A minibinder against a DUF3368 domain

A glutamate stands out among the arginines and leucines on one face of the target, a DUF3368 domain-containing protein from Nevskiales. An 87-residue helical minibinder was modelled against this face and edited, each design being built on the running best. Structures and effects alike came from computation, and none was measured.

Target sequence: MLALDEACVVADTGPLLALARLDGLPWLAHAFNQVLIPESVWAETQFYPDRADAEQLRSSIPSDPRFEIRADVPAPTLDQLSLGLGERSAIGLALQTGARVLLDDRDARTVARGLGLKLVGTLGVLLLAKRHGQVGQVAPLLRKLRDSGYFLSEALIRETLRAAGET

Starting binder: MSEEFDEFHARYLALREKHAGDPQKLAHLDFIHKIFLNQIIMGTADENLEEVARQAQREGKLPPDVDVARYTAKELSYRVLAELERQ

That glutamate, target E159, lay against F5 and H9 of the binder's first helix and H33 and L37 of its second. Binder I41 and M42 rested on a hydrophobic patch formed by target L123, G124, L127 and L128. Elsewhere the target presented R100, R106, R109 and R113 to the binder.

In mutant S2→L/F5→Y, predicted target binding was greatly diminished. Both edits lay in the first helix, where S2 had hydrogen-bonded to the backbone of target F151 and S153, and F5 had packed against A155, L156 and E159. Leucine has no hydroxyl for such bonds, while tyrosine adds one to a nonpolar ring. No reliable pose emerged, and the effects of the two edits could not be separated.

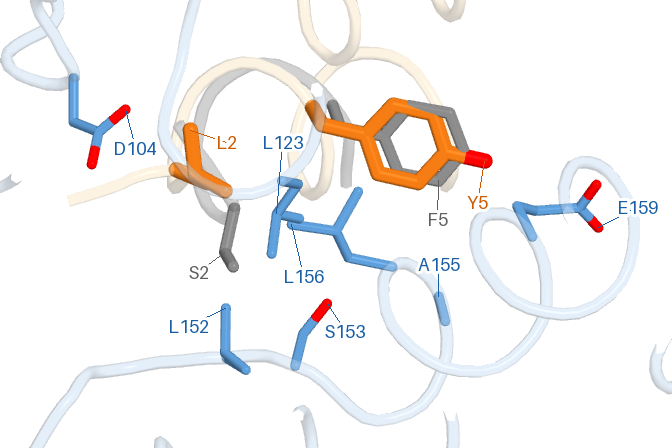
S2→L/F5→Y near target L123, S153, A155, L156 and E159, with old side chains in gray, new ones in orange and target residues in blue. Dashes in these pictures mark polar contacts in a single prediction; a bond that most other predictions lack is treated as absent in the text.

What the E4→R variant did to predicted binding, relative to the running best, was reduce it sharply. Binder E4, also in the first helix, had lain against target R106. The arginine variant could not be placed with confidence, plausibly because it brought a positive charge to an already basic surface.

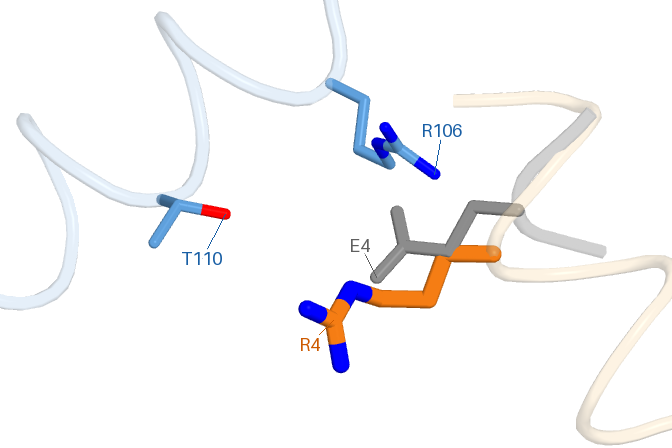
E4→R beside target R106 and T110.

The K74→Q change seemed to help in the model, and it became the running best. In the binder's fourth helix, K74 had made no lasting target contact, and the glutamine only grazed target R113. That arginine, however, exchanged its salt bridge with binder D46 for one with E4, and binder I41 gained a backbone hydrogen bond to target G121. Removing a positive charge near R113 may have let the interface settle.

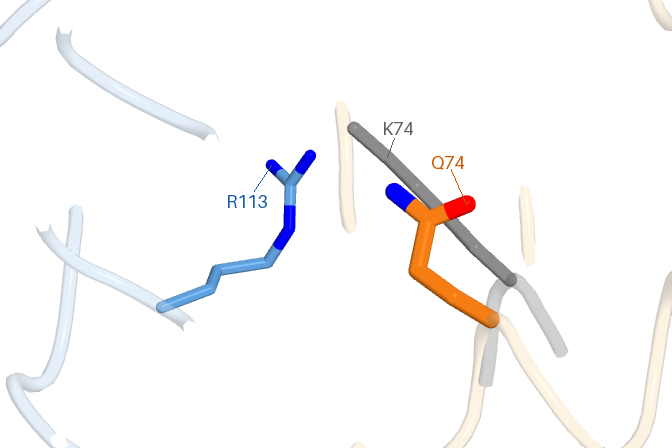
K74→Q beside target R113.

Applied to this binder, S2→L/G43→A was predicted to be detrimental to binding. L2 packed against target L123 and L156 but gave up the serine's hydrogen bonds. A43, in the loop after the second helix, packed against target L119 and V120, where glycine had made little contact. Meanwhile binder M1 lost its hold on target D104 and L156, and the bridge from E4 to R113 broke. The added hydrophobic contact apparently did not repay these losses.

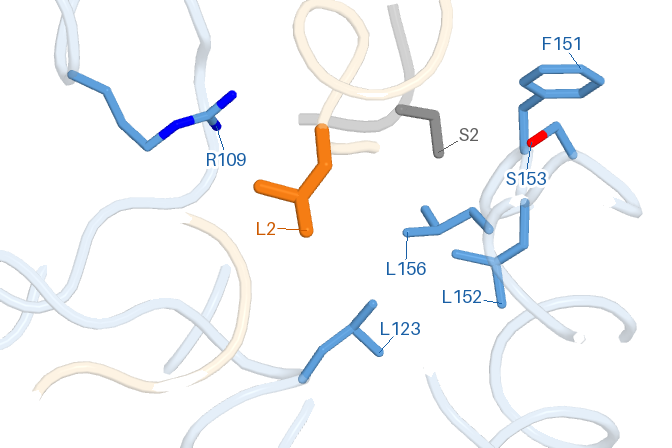
S2→L among target L123, F151, S153 and L156.

In mutant D6→H, modelled binding was much weakened. D6, in the first helix, had hydrogen-bonded to target S153, just before the helix bearing E159. With histidine there was no dependable pose, which suggested that a bulkier ring could not stand in for the short carboxylate.

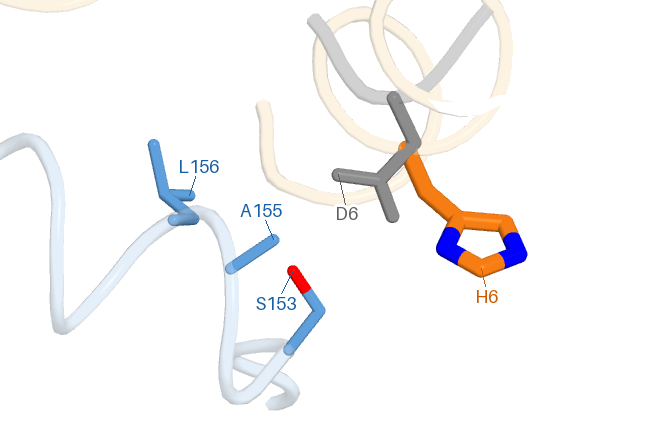
D6→H near target S153, A155 and L156.

The E4→M/I41→T variant reduced predicted binding severely. Methionine removed the charge that paired with target R113. Threonine put a smaller, polar side chain where I41, near the end of the second helix, had packed against target L123, L127 and T160. Either could have accounted for the lack of a credible pose.

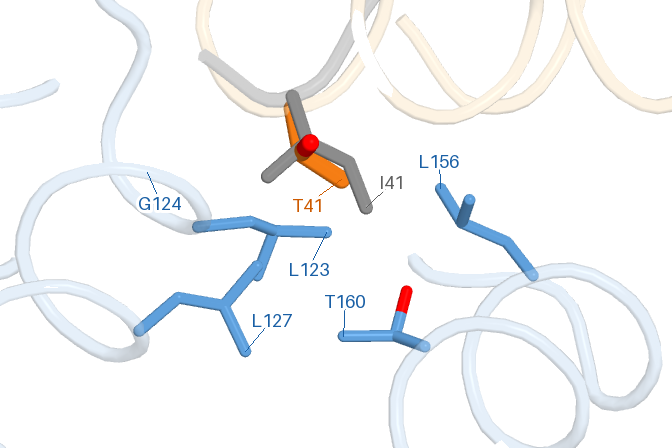
I41→T facing target L123, G124, L127, L156 and T160.

The D6→S/I40→D change seemed to hurt the modelled binding badly. S6 kept the hydrogen bond to target S153. D40, in the second helix, kept the backbone hydrogen bond to target R109 and added a salt bridge to R113. Yet the binder shifted, and M1, H9 and Q39 lost their contacts with target L156, E159 and R109, respectively. The new ion pair thus came with a poorer fit elsewhere.

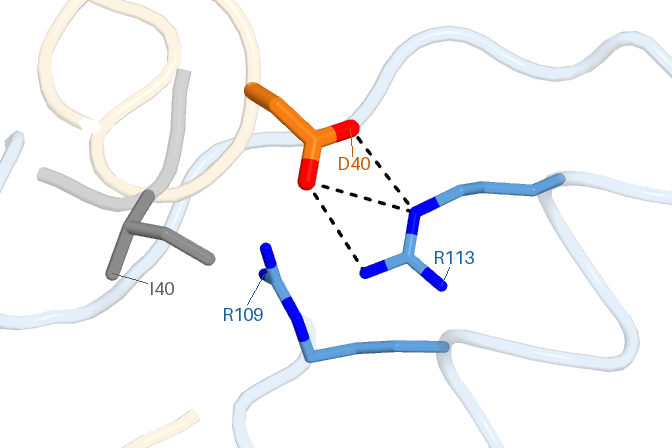
I40→D near target R109 and R113, with the old binder laid onto the new pose.

Applied to the running best, T72→S was predicted to be about neutral, and it was not kept. Neither side chain at this loop position made steady contact with the target. Binder G43 gained a backbone hydrogen bond to target R100 while M1 lost its packing on L156, with little net effect.

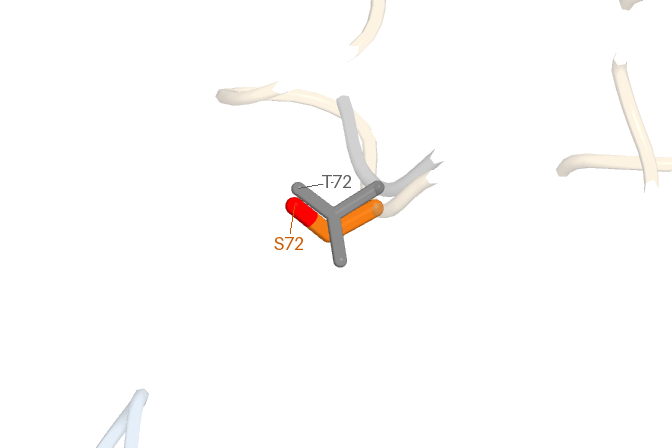
T72→S, with no target residue close enough to be drawn.

In mutant F5→Y/D6→L, computed binding fell steeply. Y5 packed against the same target residues as phenylalanine had, but L6 could not hydrogen-bond to S153 and only brushed it and F151. Binder H9 and H33 both came away from target E159, and M1 from L156. The lost hydrogen bond was a plausible cause, although the tyrosine may have contributed.

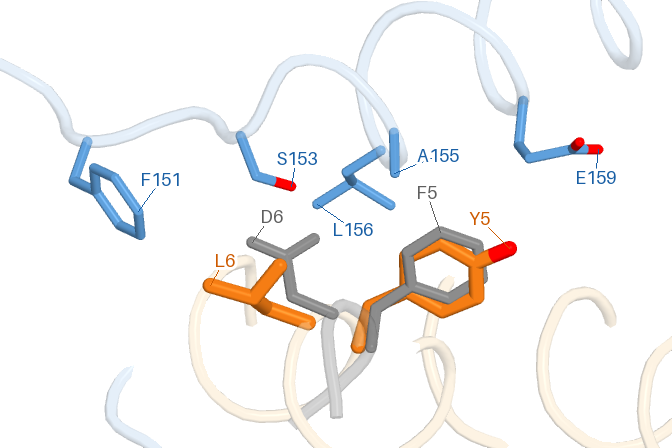
F5→Y/D6→L near target F151, S153, A155, L156 and E159.

What E3→Y/G43→V did to expected binding was lower it greatly. In the first helix, Y3 packed against target F151, which E3 had only skimmed along with R106. V43 packed against target L119, and binder E47 lost its contact with K118. These modest changes did not explain so large a fall, though both designs that enlarged G43 had now fared worse, each with a second edit.

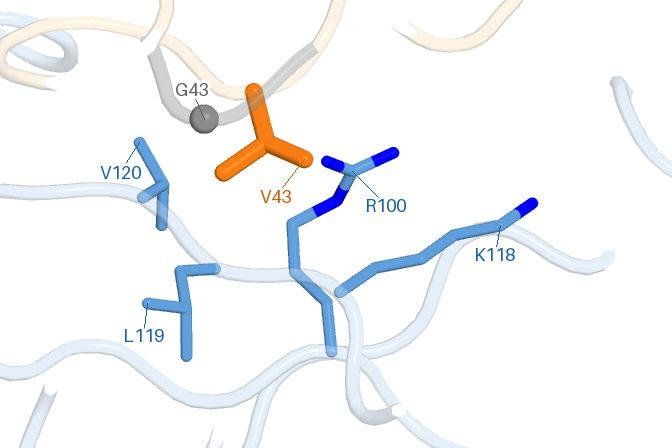
G43→V near target R100, K118, L119 and V120.

The E3→N change seemed to hurt the predicted binding. Asparagine retained only a faint contact with target F151. Binder E4 moved its salt bridge from target R113 to R106, and M1 gained packing on Y150 but lost its contacts with D104 and L156. Despite its light touch, the charge of E3 may have helped position the first helix beside R106.

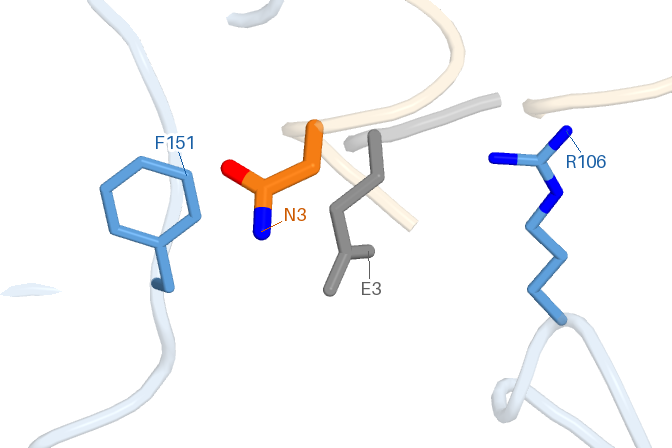
E3→N near target R106 and F151.

Applied to this binder, Q39→Y/T44→D was predicted to be beneficial, and both edits were carried forward. Y39, in the second helix, kept the backbone hydrogen bond to target R109 and packed against R113, as aromatic rings often do with arginine. In the following loop, T44 had scarcely reached target R100, whereas D44 packed against K118 and formed a backbone hydrogen bond with L119. Binder E47 also gained a salt bridge to K118. Both new residues suited a basic surface, and neither could be credited alone.

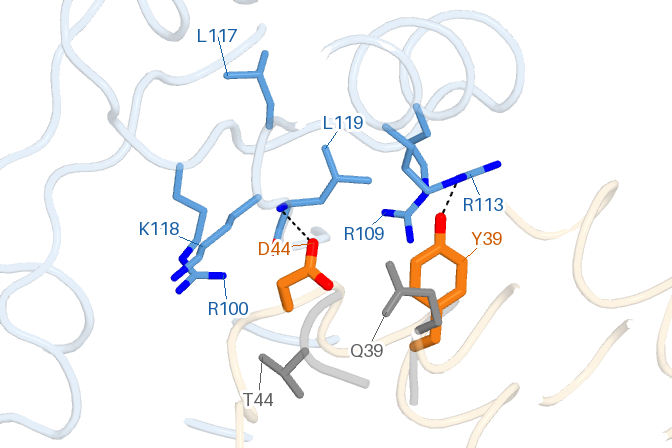
Q39→Y/T44→D near target R100, R109, R113, K118 and L119.

In mutant I40→E, predicted binding was greatly diminished. The glutamate kept the backbone hydrogen bond to target R109 and formed a salt bridge with R113, but lost the packing that isoleucine had by then made against L156. Together with the earlier aspartate design, this suggested that hydrophobic contact at position 40 was worth more than an ion pair.

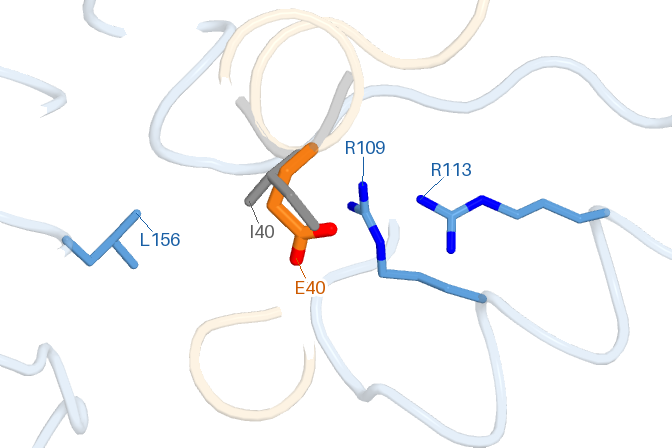
I40→E among target R109, R113 and L156.

The F5→L/I41→V variant lowered computed binding by a wide margin. Both edits kept hydrophobic character but removed bulk, one against target A155, L156 and E159, the other against L123, L127 and T160. No trustworthy pose was found. One or both sites probably needed to be filled more completely.

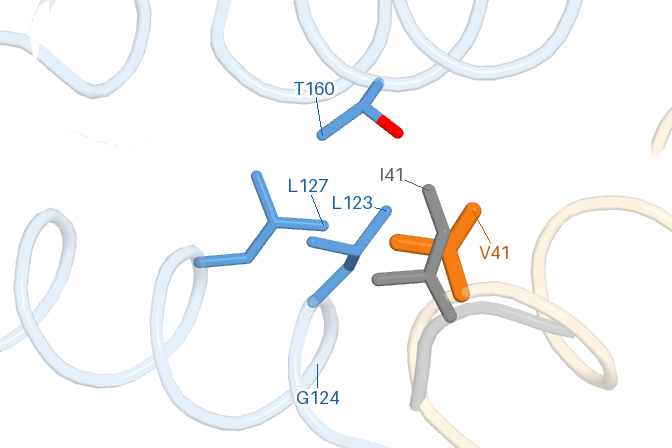
I41→V facing target L123, G124, L127 and T160.

The E7→L change seemed to hurt in the model. E7, in the first helix, had formed a salt bridge with target R106, which leucine hardly reached. Binder E47 also lost its bridges to target R100 and K118. The acid at position 7 thus appeared to provide a useful anchor.

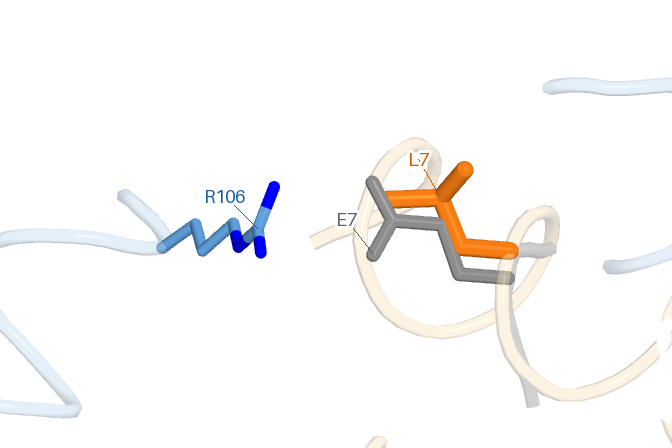
E7→L beside target R106.

Applied to the running best, L37→A/N38→D was predicted to be beneficial for binding, and both edits were kept. In the second helix, the smaller A37 still packed against target E159. N38 had made no steady contact, but D38 formed a salt bridge with target R162. Binder K34 also came against R162 despite their like charges, and I41 gained packing on L156 while losing its backbone bond to G121. The new ion pair, a closer approach allowed by alanine, or both may have produced the gain.

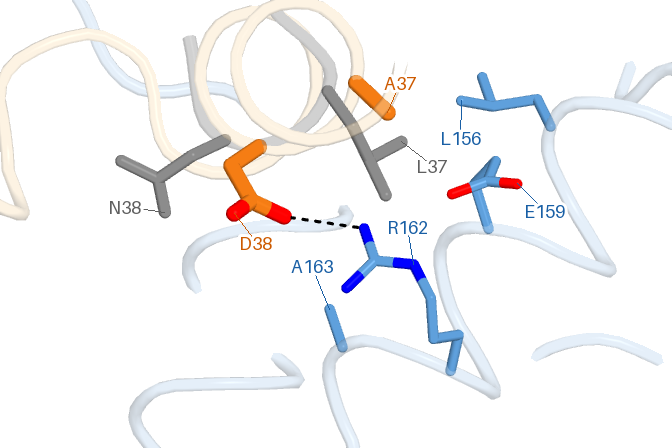
L37→A/N38→D near target L156, E159, R162 and A163.

This design was the best overall. It carried L37→A/N38→D/Q39→Y/T44→D/K74→Q, had a confidently modelled interface, and was predicted to bind far better than the starting binder. In it, both Y39 and Q74 hydrogen-bonded to target R113.

Final binder: MSEEFDEFHARYLALREKHAGDPQKLAHLDFIHKIFADYIIMGDADENLEEVARQAQREGKLPPDVDVARYTAQELSYRVLAELERQ

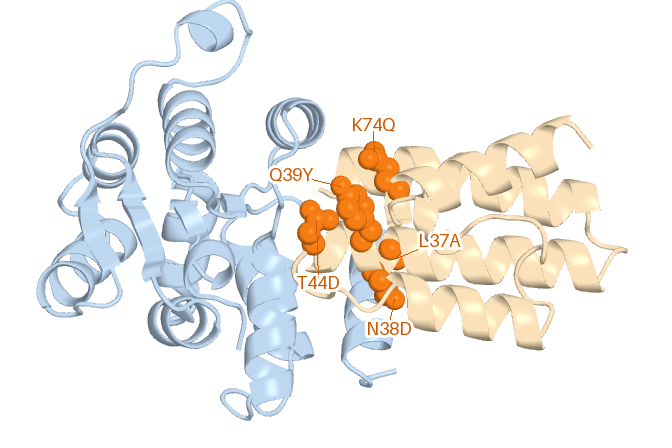
The final complex, with the target in pale blue, the binder in pale orange and the side chains that differ from the start as orange spheres.

For this target, the predictions favored a well-filled hydrophobic centre, with binder F5 and I40 against target L156, and I41 and M42 on the patch around L123 and L127. They favored small polar residues, binder S2 and D6, at target F151 and S153. Around the edge they favored acids facing basic target residues: E3 and E7 near R106, E4 at R113, D38 at R162, and D44 and E47 near K118. Target R113 was well served by an aromatic residue at binder position 39 and a neutral amide at 74, and alanine sufficed at 37. The support for positions 2, 5, 37–39, 41, 43 and 44 came only from paired edits, and M42 was never varied. The predictions argued against positive charge at binder positions 4 and 74, bulk at 6 or 43, smaller side chains at 5 or 41, and giving up the hydrophobic residue at 40 for a salt bridge.